The target is glycine cleavage system H protein from Clostridiales Family XVII. Incertae Sedis.

Target sequence: MATVSECNIPEDRYYWIDKHVWARRLAGDEIEVGITDPAQALAGKILVCRIKKVGRELKRGASAATLESGKWVGGVSTPVAGVISQINEAAENDPESLNRDPYGTWLFRLHASSPDEDLALLVTGADAVSLYQQKILQDGISCHHS

Starting antibody Fv, numbered sequentially along each chain: VH: QVQLVQSGAEVKKPGSSVKVSCKASGGSLEFYSFSWVRQAPGQGLEWMGWIFVIIGTTNYAQKFQGRVIITADESSNTAYMELNSLKSEDTAVYYCAKDKQEETEFMIRKGPQPFDIWGQGTMVTVSS VL: DIVLTQTPLSLPVSLGDQASISCRSSQSLLDSDGDTQLHWYLQKPGQSPKLLIYKVSNRDSGVPDRFSGSGSGTDFTLKISRVEAEDLGVYFCSQVDDKNTATFGAGTKLELK

Folding the sequences together gives this model.
Amino acid sequence: MATVSECNIPEDRYYWIDKHVWARRLAGDEIEVGITDPAQALAGKILVCRIKKVGRELKRGASAATLESGKWVGGVSTPVAGVISQINEAAENDPESLNRDPYGTWLFRLHASSPDEDLALLVTGADAVSLYQQKILQDGISCHHS
Amino acid sequence: QVQLVQSGAEVKKPGSSVKVSCKASGGSLEFYSFSWVRQAPGQGLEWMGWIFVIIGTTNYAQKFQGRVIITADESSNTAYMELNSLKSEDTAVYYCAKDKQEETEFMIRKGPQPFDIWGQGTMVTVSS
Amino acid sequence: DIVLTQTPLSLPVSLGDQASISCRSSQSLLDSDGDTQLHWYLQKPGQSPKLLIYKVSNRDSGVPDRFSGSGSGTDFTLKISRVEAEDLGVYFCSQVDDKNTATFGAGTKLELK
């Protein structure tokens, strides 16, 4: 039975695996950030999503958003430094969308100050899938969708 | 490594207020819960109140309800305890203490925890 | 409010003695997650309290194995198998309830005879 881990890890994202966030490069220096499928599984049912204000300047690793579930609360670390340019109010208004579609439910976008340098610290493609699968198995993470 | 450094000793007159600070280093204040605990000379430990910074929730011991205000400032990575209407009985060492938590997790667990890191204490003397 | 009663309040010892400190709570300390939120702290003279034992029996990092905690329900014990000079000070039991309200026992002073 191959259902212990059904976590999706798309190859078209950059990952900060230890922080459970994904990044995707948009036009210009814009970087889009969300949480991964393993992250939503670890959080459980997400009841609150609060994103910091547009115009906030963040260093890499700083918290850009707060997620709250029944037993858990956590911060979403930005994988890149920059200034928040957009927030996803739909995610704040329907936090469970992060559980249903973590890769379609972006949280914030930044004008990145050093996008090439910061993205080089992340993993992507088949290597990211392999490394993340090792993390998922090591930590016993189970992503059950439907 | 998380460290808590408190503001220096204070001498206050009865009826005044004191605000003690507790600066965190080695992590973001946002993810910490803090308690304030005091110890009068020669006495035991007395819990005053608690703040869960990421949510902004506070809870105060009944004895201090209405006199104590616990706050946090994420920008300075500092928690505060303000005690109003001071009396000579408020002469004590005041400690901030951080809840024990998992340091490498994406999420931290809500709910009761012991205090694993303590500040050095701040002596507040209330005398006329 | 939950009351923690420590006995004895003063425990004179010789170095090398075994020591035992009791903490009794006014009600069960089992929380909604199935953990028992009974903890022990040591305050050495002139120092801040330091966590020794959490959730009844778990030693905090760096705490020597001569310290052990036990108990269940309302009755709890801290034992020191061989008292050393660095163990002298005041021991407090503490609980934290589901509302994150904490209380402390009155303390037990471990001191030389």

All structures and changes in binding described here are predictions, not measurements.

## Variant 1

With VH I54F/I108W, the antibody is predicted to bind less strongly than the starting template. In CDR-H2, F54 reaches target S63 but gives up contact with target V73 and a backbone hydrogen bond to target R50. In CDR-H3, W108 keeps the main-chain bond to target V73 and adds contact with G74. Either aromatic ring may be too bulky.

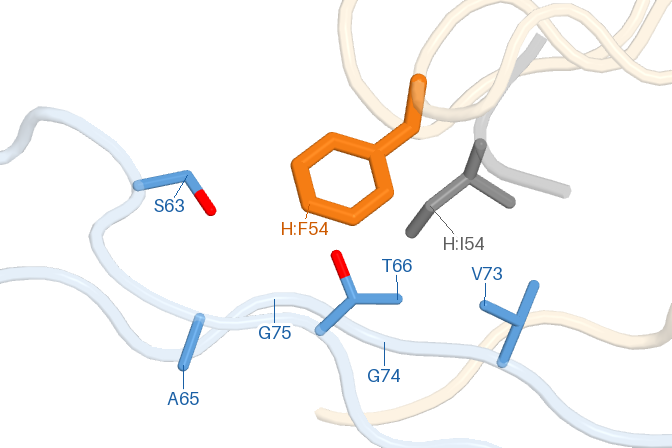
VH I54F near target S63, T66 and V73, with the old side chain gray, the new one orange and target residues blue. Here and below, any dashes link polar atoms that lie close in one sampled model; the text goes by what most predictions agree on, which may be fewer bonds.

## Variant 2

Predicted binding after VH T57R and VL D33N is improved. In CDR-H2, T57 makes no lasting contact, whereas the long, positive R57 forms a salt bridge with target E68. In CDR-L1, neutral N33 surrenders a salt bridge to target K71. Both substitutions enter the template.

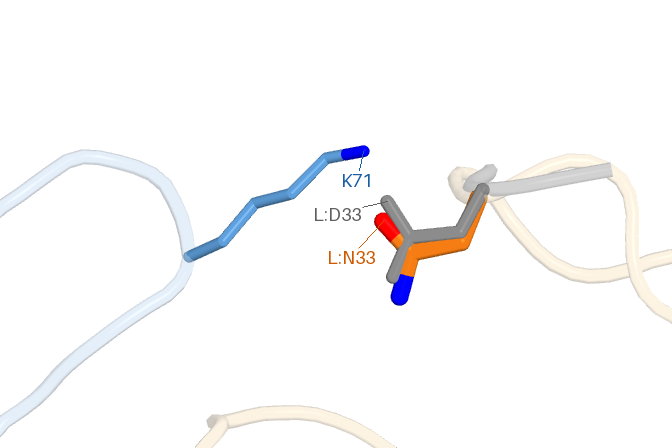
VL D33N beside target K71, with the old binder superimposed on the new pose.

## Variant 3

In the computational screen, VH E30P/I55K weakens binding. Proline removes a hydrogen bond from CDR-H1 to target S63, while K55 trades nonpolar contact with target V73 for a salt bridge to E68. Since VH K110 already pairs with that glutamate, another positive charge may add little.

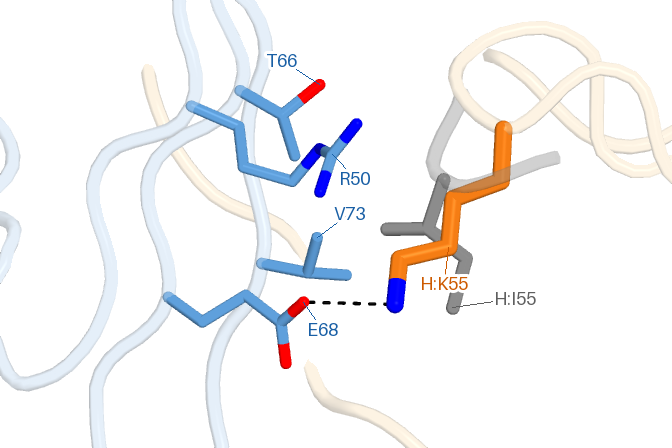
VH I55K near target T66, E68 and V73.

## Variant 4

The model suggests that VH E102F/M107F lowers affinity. F102 loses a marginal contact with target W72. F107 retains methionine's partners and adds target L42 and L67, but nearby VH E105 loses its salt bridge to target K135. A rigid ring may fit less comfortably than flexible methionine, despite touching more.

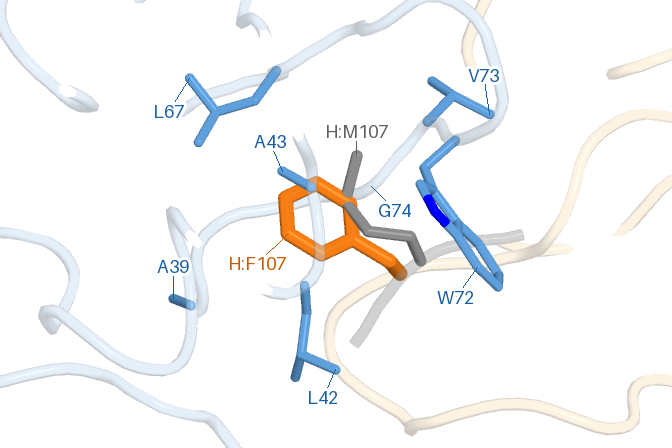
VH M107F among target L42, A43, L67 and W72.

## Variant 5

Given VH K110R alone, the antibody is expected to bind less strongly. Arginine preserves the salt bridge to target E68 and the main-chain bond to K71. It loses lysine's hydrogen bond to the target S69 backbone and contacts with W72 and V73, suggesting that its broader tip fits this template less well.

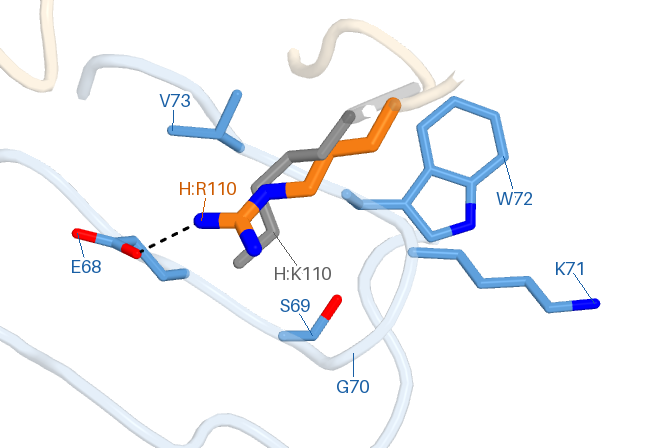
VH K110R near target E68, K71, W72 and V73.

## Variant 6

After VH F31L/K110W, computed binding falls sharply. Neither residue at VH 31 engages the target consistently here. W110 still lies against target K71, W72 and V73, but loses the bonds to E68 and the S69 backbone. The missing positive charge is a plausible cause.

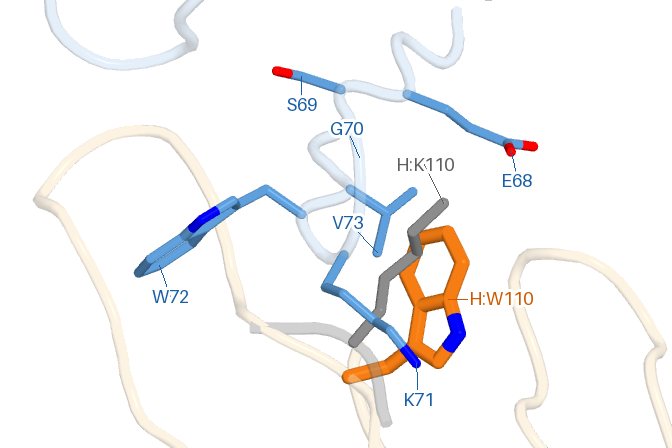
VH K110W near target E68, K71, W72 and V73.

## Variant 7

The screen predicts that the reversion VL N33D leaves binding about the same, although it restores the salt bridge to target K71. That pair seems to contribute little, which points to VH T57R as the source of the gain in variant 2. The template keeps N33.

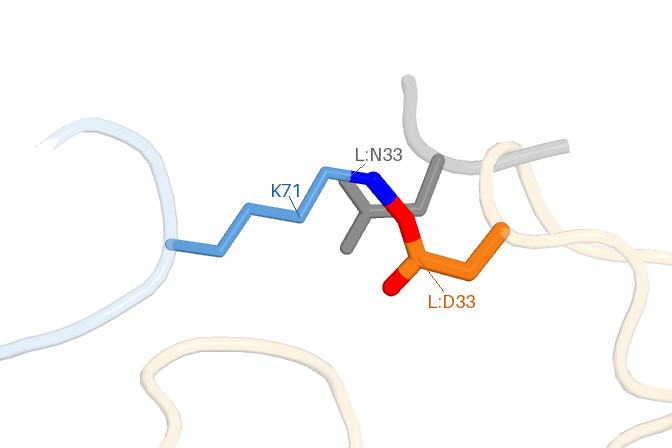
VL N33D beside target K71.

## Variant 8

According to the model, VH T104R raises affinity. In CDR-H3, threonine contacts only target W72, while arginine also reaches the helix residue L42. Neighboring VH E105 and F106 now meet target L42 too, and E105 hydrogen-bonds to target H20. The longer side chain probably helps seat the loop against the helix. R104 joins the template.

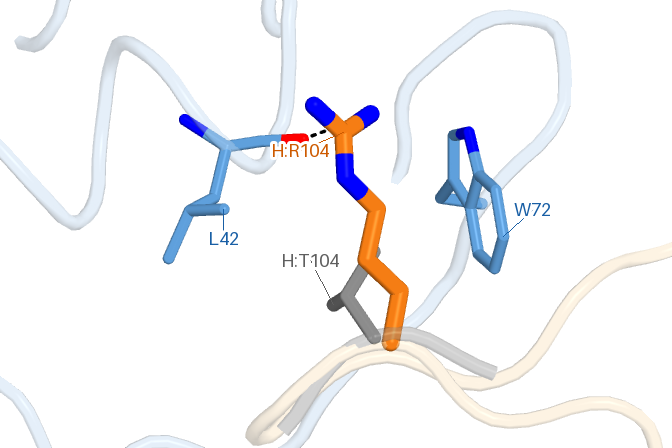
VH T104R with target L42 and W72.

## Variant 9

If the template receives VH K110R and VL S32D, it is predicted to bind less strongly. R110 again loses the hydrogen bond to the target S69 backbone, though it keeps W72 and V73 this time. VL 32 has no stable partner before or after, so arginine is the likelier cause.

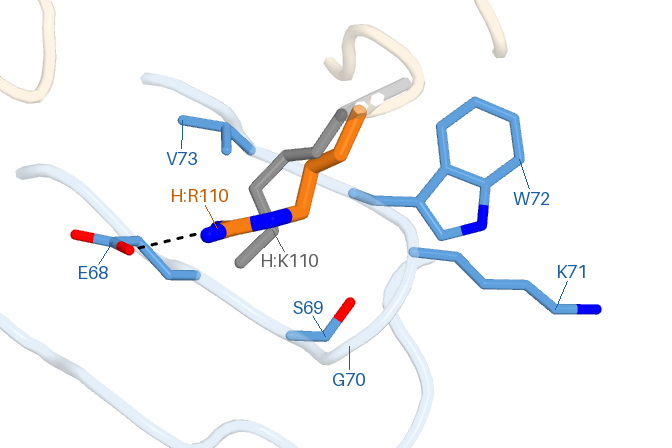
VH K110R near target E68, S69 and K71.

## Variant 10

Modelled binding after VH I54Q/I55V/F106Y/I108M is greatly reduced. Q54 and Y106 gain hydrogen bonds to target T66 and the A39 backbone, respectively, and M108 keeps the main-chain bond to V73. However, polar Q54 leaves target V73 and G74, and the shorter V55 leaves E68 and V73. The new bonds apparently cannot repay the lost nonpolar cover.

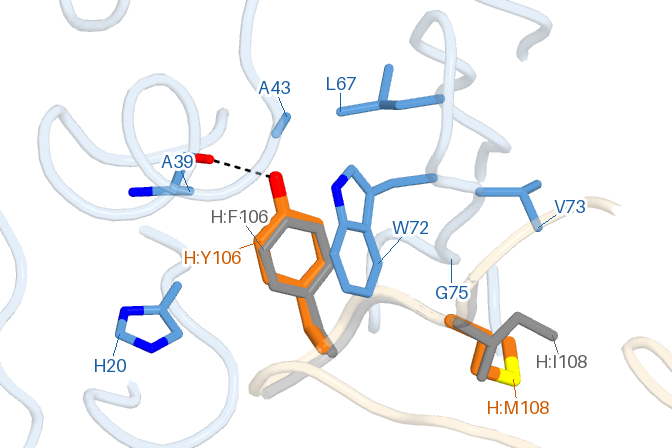
VH F106Y/I108M near target H20, A39 and V73.

## Variant 11

In the computational screen, VH I54L/E103R/E105G/K110R strengthens binding. L54 shifts from target V73 toward G75 and makes a backbone hydrogen bond to T66, while VH E30 gains a salt bridge to target K52. Position 103 only grazes target W72 with either charge. G105 sheds glutamate's bonds to target H20 and K135, but also its repulsion from D139.

R110 keeps the salt bridge to target E68. Since this substitution was unfavorable alone, the others may outweigh it or alter its surroundings. All four are carried forward.

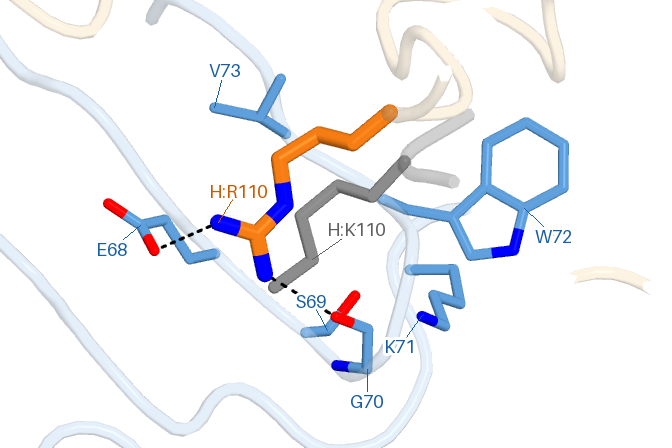
VH K110R near target E68, K71 and V73.

## Variant 12

The model suggests that VH I55F/R103I/R104Y/M107T leaves affinity far lower. F55 exchanges target V73 for E68, and I103 drifts from W72. Y104 loses arginine's hydrogen bonds to the backbone of target L42 and A43, and the short T107 no longer reaches A43. A looser hold on the helix may contribute, as may lost contacts at VH L54.

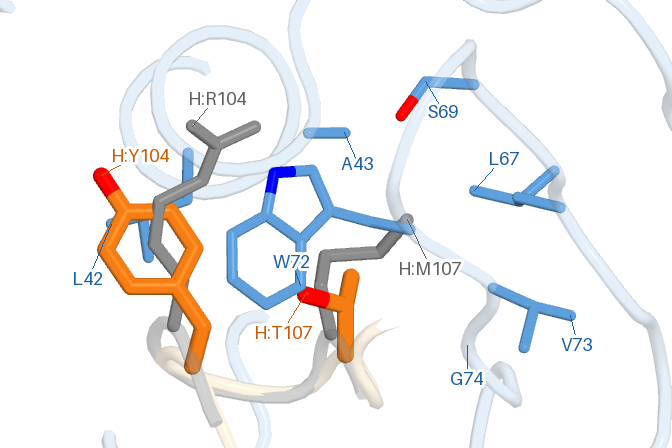
VH M107T/R104Y near target L42, A43 and W72.

## Variant 13

With VH S28D and VL N33D, the antibody is expected to bind about as strongly. In CDR-H1, D28 merely brushes target G61, and D33 meets target K71 without forming a salt bridge. Both sites appear peripheral, and neither substitution is kept.

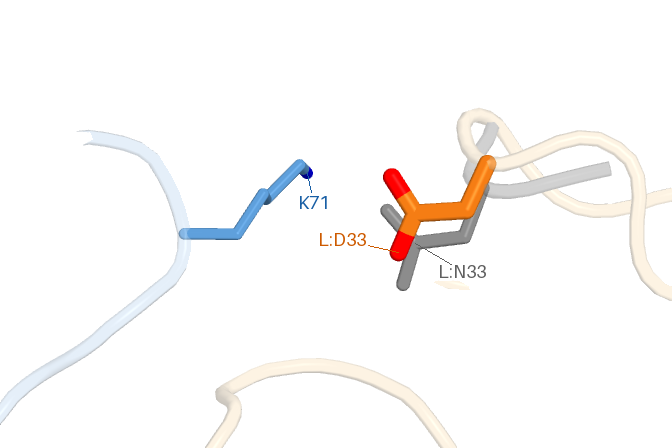
VL N33D beside target K71.

## Variant 14

Predicted binding after VH F31Y/F52L/R110L/P114G is reduced. Y31 withdraws from target S63 and G75, and uncharged L110 loses target E68 and V73. L52 still contacts target V73, while position 114 stays off the interface. VH R57 picks up a salt bridge to target E68, but this seems insufficient compensation.

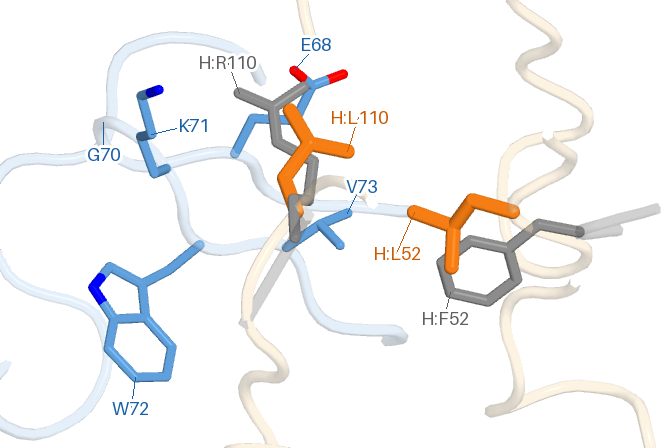
VH R110L/F52L near target E68, K71 and V73.

## Variant 15

The screen predicts that VH L29F/Q113E weakens binding substantially. Neither position has a steady partner on the target, before or after. Elsewhere, VH F31 moves from target S63 to G74, and VH L54 loses its bond to target T66, suggesting an indirect effect on loop shape.

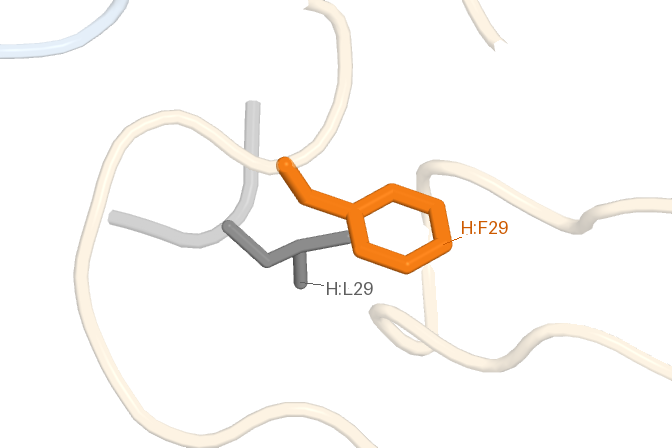
VH L29F, with no target residue close enough to draw.

## Variant 16

In the model, VL S32D leaves affinity roughly where it was. Serine only skims target K71, and aspartate makes no lasting contact despite its complementary charge. This supports attributing the loss in variant 9 to VH K110R. S32 stays.

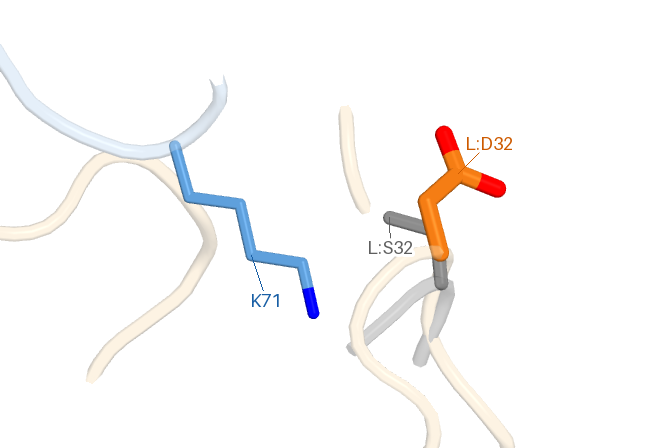
VL S32D near target K71.

## Variant 17

Given VH L29F alone, the antibody is predicted to bind much less strongly, so this substitution suffices for a loss like that of variant 15. F29 remains out of contact, yet VH F31 again leaves target S63, and VH L54 loses target T66 and G74. The larger ring probably disturbs the packing that supports CDR-H1 and CDR-H2.

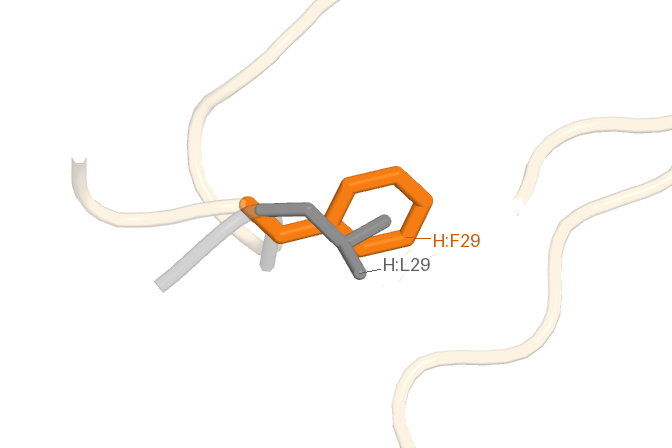
VH L29F, with no target residue within drawing range.

## What the target favors

The best design is variant 11, carrying VH I54L/T57R/E103R/T104R/E105G/K110R and VL D33N. It is predicted to bind far better than the starting antibody, with a confidently modelled interface.

Final sequence: VH: QVQLVQSGAEVKKPGSSVKVSCKASGGSLEFYSFSWVRQAPGQGLEWMGWIFVLIGRTNYAQKFQGRVIITADESSNTAYMELNSLKSEDTAVYYCAKDKQERRGFMIRRGPQPFDIWGQGTMVTVSS VL: DIVLTQTPLSLPVSLGDQASISCRSSQSLLDSNGDTQLHWYLQKPGQSPKLLIYKVSNRDSGVPDRFSGSGSGTDFTLKISRVEAEDLGVYFCSQVDDKNTATFGAGTKLELK

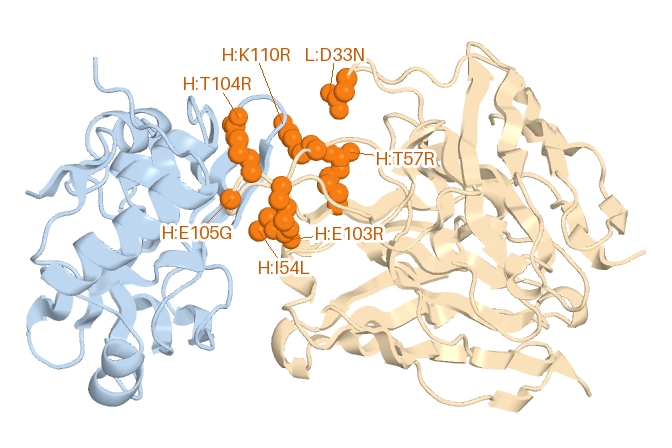
The final complex, with the target pale blue, the binder pale orange and side chains that differ from the start as orange spheres.

The predictions favor an interface centered on CDR-H3. VH I108 and R110 make main-chain bonds with target V73 and K71, while aromatic VH F106 and flexible M107 cover the surface around target A39, L42, A43, L67 and W72. Arginine at VH 104 reaches the backbone of the target helix. A positive residue at VH 110 pairs with target E68, with lysine preferred in the only isolated comparison. Arginine at VH 57 also appears helpful, although its salt bridge does not persist in the final model.

Alongside, the predictions favor nonpolar residues at VH 31, 52, 54 and 55, aliphatic at the last two, against the target strand from V73 to G75. Glutamate at VH 30 pairs with target K52.

They argue against enlarging VH L29 to phenylalanine and, less directly because the substitutions were combined, against removing the charge at VH 110 or replacing methionine at VH 107. Acidic residues in CDR-L1 bring no predicted gain, even beside target K71.